The target was the large ribosomal subunit protein uL29 from Crocosphaera subtropica.

Target sequence: MALPKIEEVRQLSDEELAEEIIATKRELFDLRFQQATRQLENTHEFKHTRHRMAQLLTIERERQLNINQSSSTSAEEA

Starting antibody Fv, numbered sequentially along each chain: VH: QVQLQQSGPRLVRPSQTLSLTCAISGDSVSNPGYYWSWIRQSPSRGLEWLGRTYYLGGWRNDYAVSVKSRITVNPDTSRNQFTLQLNSVTPEDTALYYCARPDQGFYQWVLPYWGQGTLVTVSS VL: QSALTQPASVSGSPGQSITISCTGTSSDIGLYNYVTWYQQHPDKAPKVLLYYVDSRPSGVSSRFSGSKSGNTASLTISGLQAEDQADYHCSSRGLAGQLVFGGGTKLTVL

Folding the sequences together gives this model.
């Protein structure tokens, strides 16, 4: 199964990104609980989910920096 | 081993609230990481996921965008069951309603266990 | 209207291979590998055929296989048999805890 691509996340709106970060945090919490009770059978999917979480946070940080730059200069569009 | 037994009225008038119950045996509704779900099926829309309730550091819900304003899914730990309430129904809500339980963890998006189904007709 | 697009019907002869498509978006099938296929015979609840795109539960024939490319997932049935005549549904994880289904495909075995 191929690793998730960050390009897939870039197409999310700001609202979708924020909601998905919350949902993915909940999924990671569930997976840690499953691992602790020895019920986790698919460690590949755990790795996939962690990787996706890092991508979501990366895109969130990029968009925050662009907002800060946009509020300092209004000539960003071209 | 897990069994889901549905109950509730089969005829509901427009504008009223549709209420269904799913009783659980062989498992506990409060088991963490189980995403207790409601799905419906109609000829015009096929299968349609409606929502789920689950315990994960507290009780939580996810609801389908299409019904989010009208739906509530609640656990009842004392009776080991969970319920669907769908407000302000119209004839478009006529469907075969199922409760379902995924397996744990990564399998939360896979529904191997289904109740027997309840055909609910919405008409005056 | 269903979130995932499936053909309304597909037909094939015994022994043939057929493929049923399930097309979503970059926010569901394109974003996740949580694609599930269900088989449903008349008056029965859906039964899981494949999960995680291409994984088969115990007891499901190796004639059923799955794949995914971009925003489209595919179910392939090889060696088509009369008992394969049924409705087939795909589903995928969506954003923010959503689960989305296709509209279903009626498979007729001629």
């Amino acid at each position: 199964m191929a690793l998730p691509k960050i390009e897939e996340v870039r197409q999310l709106s700001d609202e979708e990104l924020a909601e998905e970060i919350i949902a993915t945090k909940r999924e990671l919490f569930d997976l840690r609980f499953q691992q602790a009770t020895r019920q986790l059978e698919n460690t590949h999917e755990f790795k996939h989910t962690r990787h996706r979480m890092a991508q979501l946070l990366t895109i969130e940080r990029e968009r925050q920096l662009n907002i800060n730059q946009s509020s300092s200069t209004s000539a960003e569009e071209a | 081993q897990v069994q889901l037994q549905q109950s509730g009225p089969r005829l509901v008038r427009p504008s009223q609230t549709l209420s269904l119950t799913c009783a659980i045996s062989g498992d506990s509704v409060s088991n963490p990481g189980y995403y207790w779900s409601w799905i419906r099926q109609s000829p015009s829309r096929g299968l349609e996921w409606l929502g789920r309730t689950y315990y994960l550091g507290g009780w939580r819900n996810d609801y389908a965008v299409s019904v989010k304003s009208r739906i509530t899914v609640n656990p009842d730990t004392s009776r080991n069951q969970f319920t669907l309430q769908l407000n302000s129904v119209t004839p478009e809500d006529t469907a075969l309603y199922y409760c379902a339980r995924p397996d744990q963890g990564f399998y939360q998006w896979v529904l191997p266990y289904w109740g027997q189904g309840t055909l609910v007709t919405v008409s005056s | 209207q269903s979130a995932l697009t499936q053909p309304a019907s597909v037909s094939g002869s015994p022994g043939q291979s057929i493929t049923i498509s399930c097309t979503g978006t970059s926010s569901d099938i394109g974003l996740y590998n949580y694609v599930t296929w269900y088989q449903q015979h008349p008056d029965k609840a859906p039964k899981v055929l494949l999960y995680y795109v291409d994984s088969r539960p115990s007891g499901v024939s190796s004639r059923f296989s799955g794949s995914k490319s971009g925003n489209t997932a595919s179910l392939t049935i090889s060696g088509l048999q009369a008992e394969d005549q049924a409705d087939y549904h795909c589903s995928s994880r969506g954003l923010a805890g959503q689960l989305v289904f296709g509209g279903g495909t009626k498979l007729t075995v001629l």

All structures were modeled, and every binding outcome is a prediction drawn from those models rather than a measurement.

The first variant, heavy-chain L56->Y + light-chain G30->H, was predicted to be neutral. In CDR-H2, leucine had rested against target R26, F29 and D30; tyrosine stayed against the latter two and hydrogen-bonded to both. In CDR-L1, histidine turned a marginal contact with target E8 into a hydrogen bond. The added bonds brought no net advantage, and the parent sequence was retained.

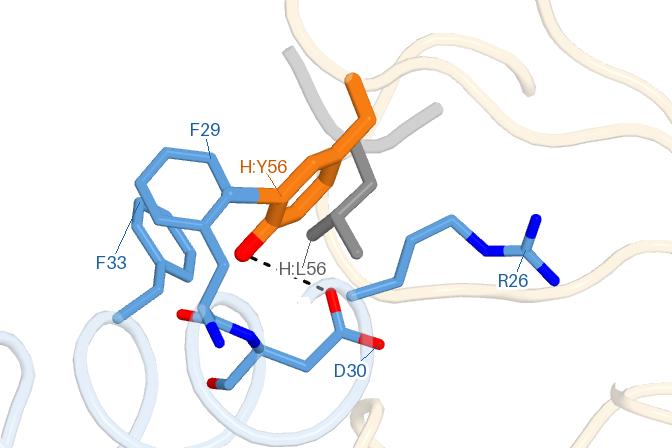
Heavy-chain L56->Y, with the old side chain in gray, the new one in orange, and target R26, F29, D30 and F33 in blue. Dashes in these pictures mark polar contacts in a single prediction; a bond that most other predictions lack is treated as absent in the text.

Heavy-chain R60->N left predicted binding essentially unchanged. The CDR-H2 arginine had placed its positive charge near target R26, whereas asparagine hydrogen-bonded to that residue. This apparently favorable exchange did not explain the neutral result, and the variant was set aside.

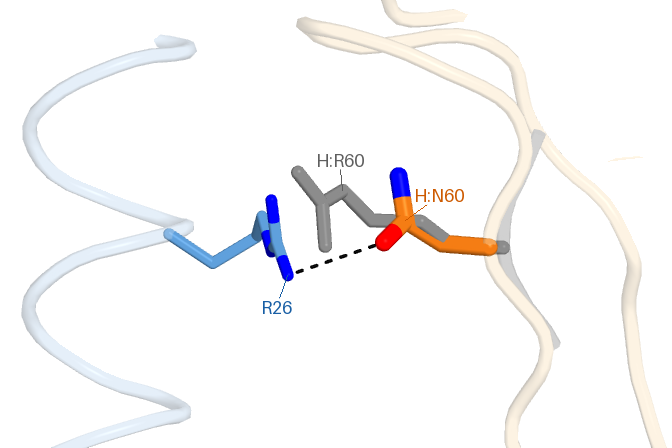
Heavy-chain R60->N beside target R26.

Light-chain R93->W was predicted to be strongly deleterious and was rejected. From CDR-L3, arginine had formed salt bridges with target E20 and E27, which a bulky, uncharged indole cannot reproduce. Their loss was a plausible cause, although the mutant complex could not be modeled reliably.

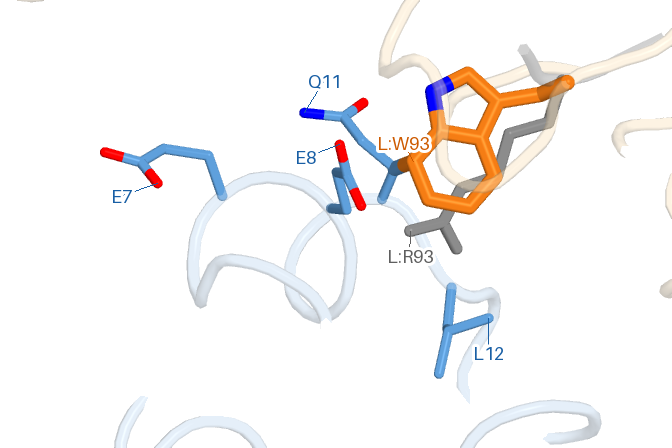
Light-chain R93->W with target E7, E8, Q11 and L12, the old binder superimposed on the new pose.

Heavy-chain L56->N + Q104->E outperformed the parent sequence in silico and replaced it. Asparagine hydrogen-bonded to target D30, giving that carboxylate a polar partner in place of leucine. In CDR-H3, glutamine had grazed target Q34 and Q39, while glutamate made no stable contact. Heavy-chain Y54 and Y107 also settled against target D30 and L31, respectively. Neither mutation could be credited separately.

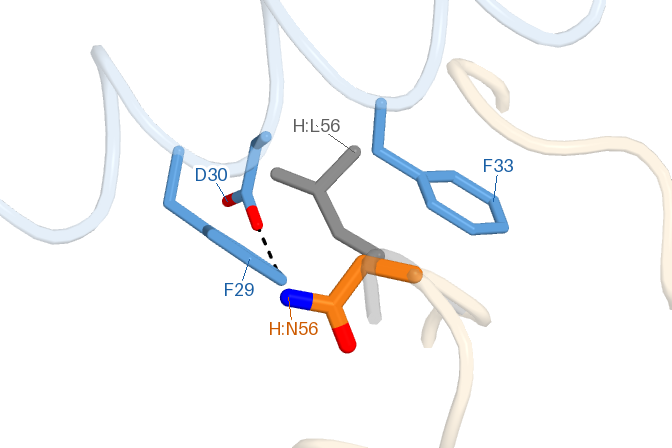
Heavy-chain L56->N with target F29, D30 and F33, the old binder superimposed on the new pose.

Predicted affinity rose slightly with heavy-chain Y35->I, which was carried forward. The CDR-H1 tyrosine had hydrogen-bonded to target Q34, but isoleucine had no persistent partner on the target. A bond between light-chain Y34 and target E45 also disappeared, so the contacts did not account for the small gain.

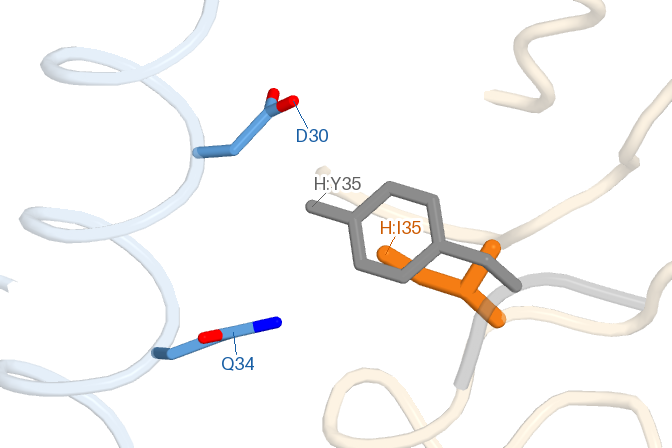
Heavy-chain Y35->I with target D30 and Q34.

Heavy-chain F106->Y reduced predicted binding and was discarded. Phenylalanine in CDR-H3 had only brushed target N42 and E45, whereas tyrosine lay against both and against L40. Meanwhile, light-chain Y32 lost its packing against target E20, and heavy-chain R52 approached the like-charged target R26. These shifts may have outweighed the closer local fit.

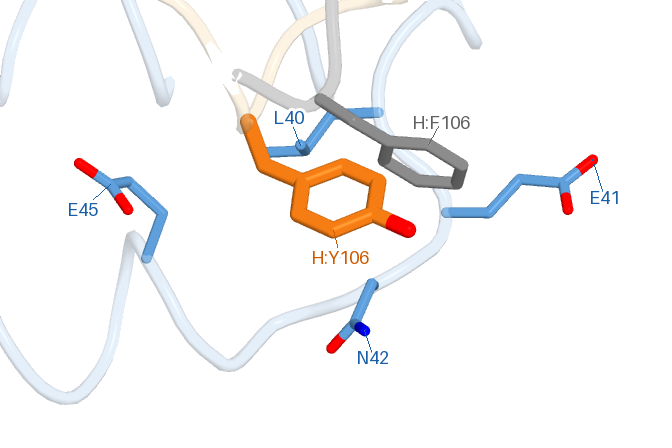
Heavy-chain F106->Y with target L40, E41, N42 and E45.

The heavy-chain P32->Q variant underperformed in silico and was not kept. Proline in CDR-H1 had leaned on target F33 and Q39; glutamine preserved the F33 contact and bonded to Q39 through its own backbone. Because proline restricts backbone motion, its replacement may have loosened a useful loop shape.

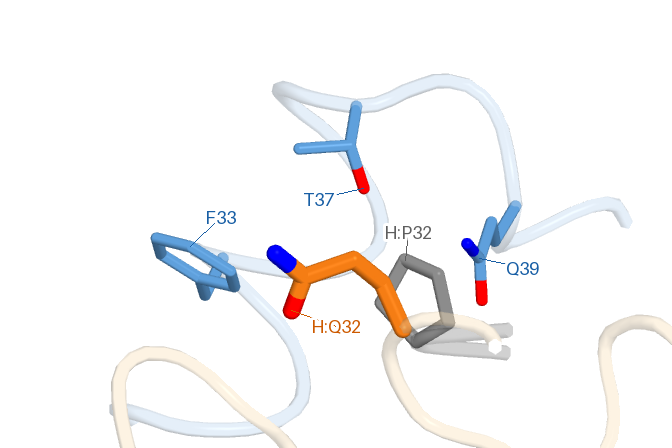
Heavy-chain P32->Q with target F33, T37 and Q39.

Tested again on the updated parent sequence, heavy-chain R60->N was predicted to be beneficial and was adopted. Here arginine had pressed directly against target R26, while asparagine scarcely reached it. Heavy-chain E104 also ceased to lie near target E41. Relief of charge repulsion probably contributed, and perhaps mattered more than before because the two arginines had been in closer contact.

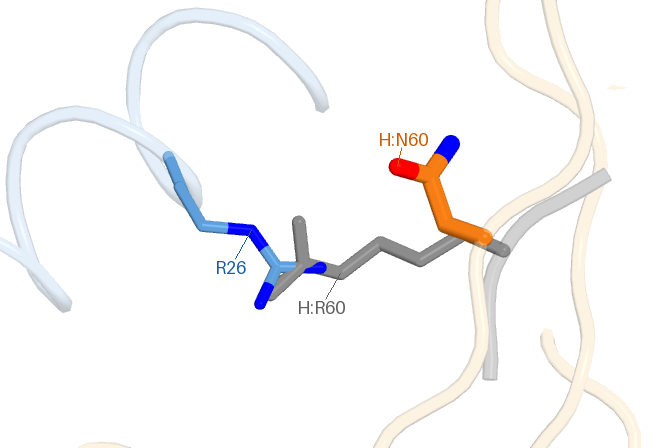
Heavy-chain R60->N shown with target R26.

Heavy-chain F106->Y, repeated in this background, was predicted to be neutral and was not retained. Phenylalanine had skimmed target N42 and E45, and tyrosine skimmed only E45. Elsewhere, light-chain Y34 gained a hydrogen bond to target E45, while heavy-chain D62 lost a salt bridge to target R26. The added hydroxyl thus offered no predicted advantage in either background.

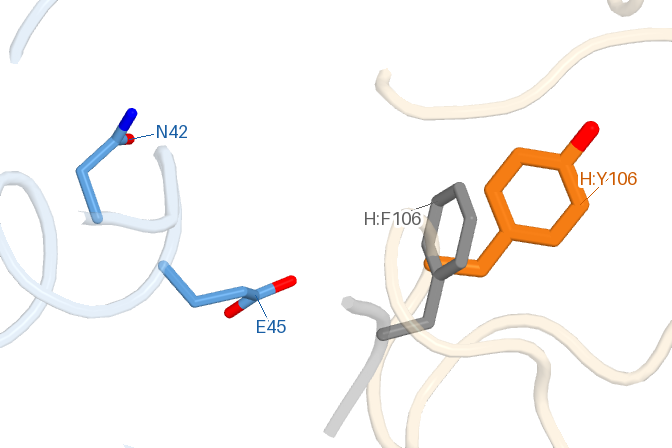
Heavy-chain F106->Y with target N42 and E45.

Predicted affinity held roughly steady with heavy-chain G33->Q, leaving the parent sequence in place. Glycine in CDR-H1 had made only glancing contact with target Q34 and R38. Glutamine hydrogen-bonded to target Q34 and T37 and lay against Q39, but the cost of ordering and desolvating a flexible polar side chain may have canceled these gains.

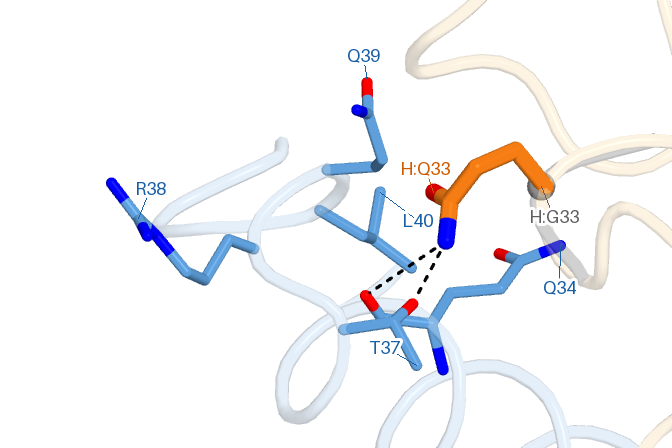
Heavy-chain G33->Q with target Q34, T37, R38, Q39 and L40.

Light-chain N33->D made little difference to predicted binding and was dropped. Both side chains, which are similar in shape, rested against target M1 from CDR-L1. The new negative charge formed no salt bridge, suggesting that it had little to offer at this site.

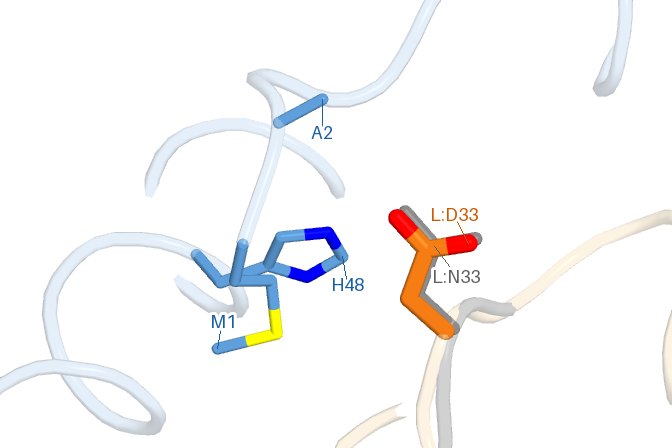
Light-chain N33->D with target M1, A2 and H48.

With heavy-chain N56->F, predicted affinity fell, so asparagine was kept. It had contacted target F29 and F33 while hydrogen-bonding to D30. Phenylalanine lay against target D30, F33 and Q34 but could not supply that bond, and heavy-chain Y54 also lost its hold on D30. This aspartate appeared to prefer polar partners, although the earlier, neutral variant with tyrosine at position 56 showed that bonding to it did not guarantee a gain.

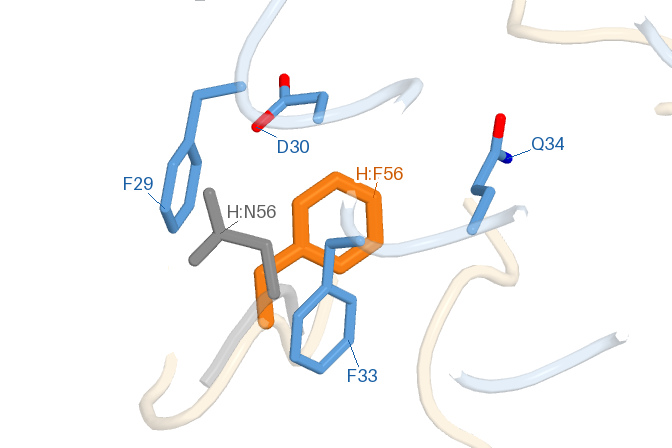
Heavy-chain N56->F with target F29, D30, F33 and Q34.

Light-chain Y34->E was predicted to be deleterious and was rejected. The CDR-L1 tyrosine had nestled among target M1, E45 and H48, hydrogen-bonding to the histidine. Glutamate gave up these interactions and brought a negative charge near target E45, so lost packing and repulsion probably both contributed.

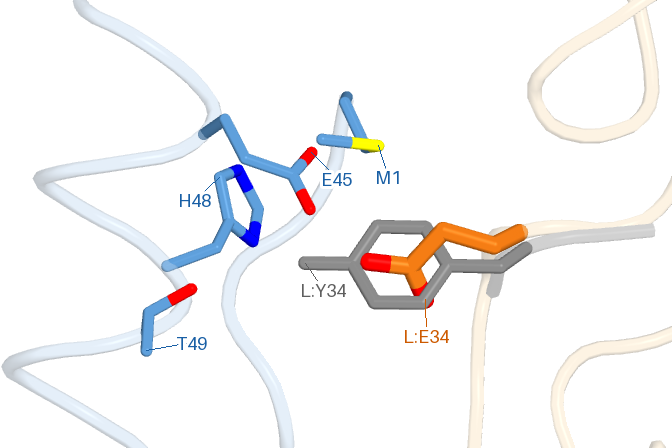
Light-chain Y34->E with target M1, E45, H48 and T49.

Heavy-chain Y107->H roughly matched the parent sequence in silico and was not adopted. Like tyrosine, histidine at this CDR-H3 position lay across target E27, D30 and L31, hydrogen-bonded to D30, and engaged E45 through its own backbone. Either ring bearing a hydrogen-bond donor seemed able to fill the role.

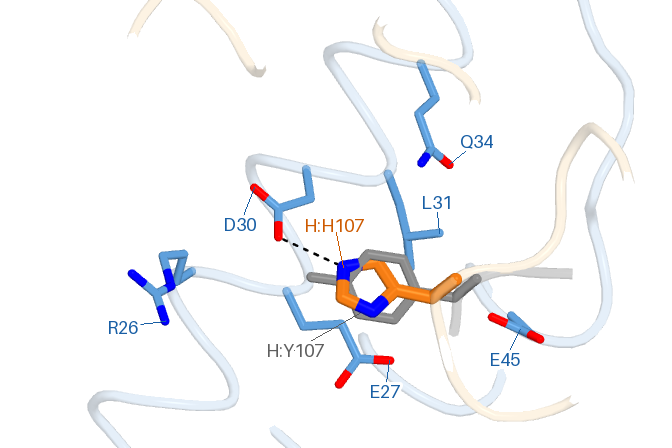
Heavy-chain Y107->H with target R26, E27, D30, L31, Q34 and E45.

Predicted binding was reduced by heavy-chain N31->Y + light-chain R93->K, and neither mutation was kept. In CDR-H1, tyrosine maintained contact with target R38 but lost asparagine's hydrogen bond to it. Lysine retained the salt bridge to target E27 but not to E20, perhaps because its amine spans less than arginine's broad guanidinium group. Either mutation, or both, could have been responsible.

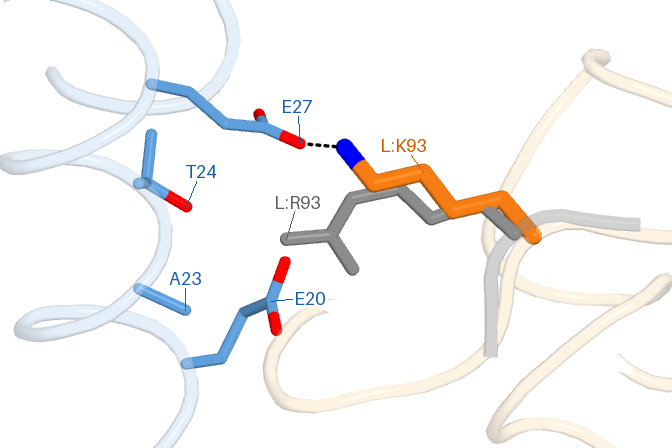
Light-chain R93->K with target E20, A23, T24 and E27.

Heavy-chain E104->Y was predicted to be neutral, and the parent sequence stood. By this stage, the CDR-H3 glutamate formed a salt bridge with target R38 and contacted L40. Tyrosine instead hydrogen-bonded to target Q39 and the R38 backbone while resting against Q39 and E41, apparently an even trade.

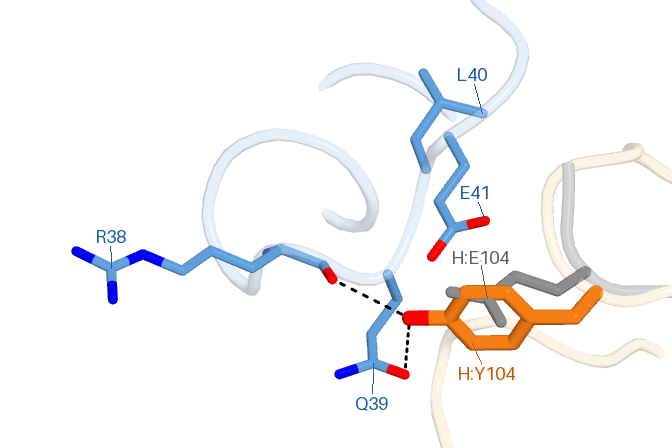
Heavy-chain E104->Y with target R38, Q39, L40 and E41.

The best design overall carried heavy-chain Y35->I + L56->N + R60->N + Q104->E and an unaltered light chain. It far outperformed the starting design in silico, and its interface was modeled with moderate confidence.

Final sequence: VH: QVQLQQSGPRLVRPSQTLSLTCAISGDSVSNPGYIWSWIRQSPSRGLEWLGRTYYNGGWNNDYAVSVKSRITVNPDTSRNQFTLQLNSVTPEDTALYYCARPDEGFYQWVLPYWGQGTLVTVSS VL: QSALTQPASVSGSPGQSITISCTGTSSDIGLYNYVTWYQQHPDKAPKVLLYYVDSRPSGVSSRFSGSKSGNTASLTISGLQAEDQADYHCSSRGLAGQLVFGGGTKLTVL

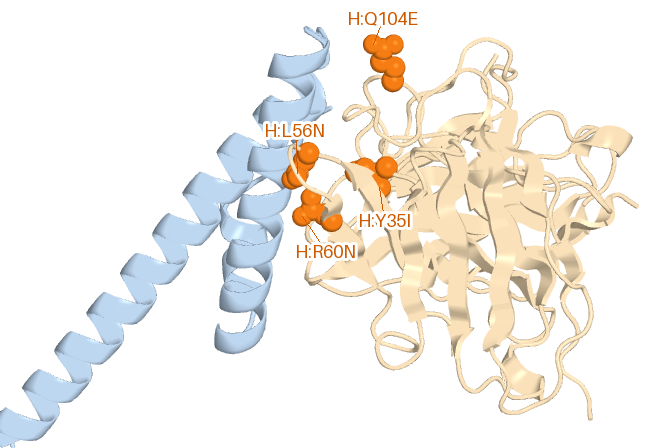
The final complex, with the target in pale blue, the binder in pale orange, and side chains that differ from the start as orange spheres.

Taken together, the predictions favored a binder that complemented the charged residues on the target's helices. On the light chain, this meant R93 bridging target E20 and E27, supported by Y32 and the A96 backbone at E20. Light-chain Y34 and Y52 supplied polar aromatic rings around target M1 and E45, while light-chain L31 provided nonpolar contact with target V9 and L12.

On the heavy chain, the models favored hydrogen-bond donors around target D30: Y54, N56, and tyrosine or histidine at 107. Target R26 was met by heavy-chain framework D62 with an uncharged residue at 60, and target R38 by heavy-chain N31 and E104, although tyrosine served about as well at 104. Proline was preferred at heavy-chain 32, beside target F33, and isoleucine slightly so at 35.

The predictions argued against replacing light-chain R93, placing like charges beside target R26 or E45, and putting a nonpolar ring at heavy-chain 56. Additional contacts alone often left predicted binding unimproved.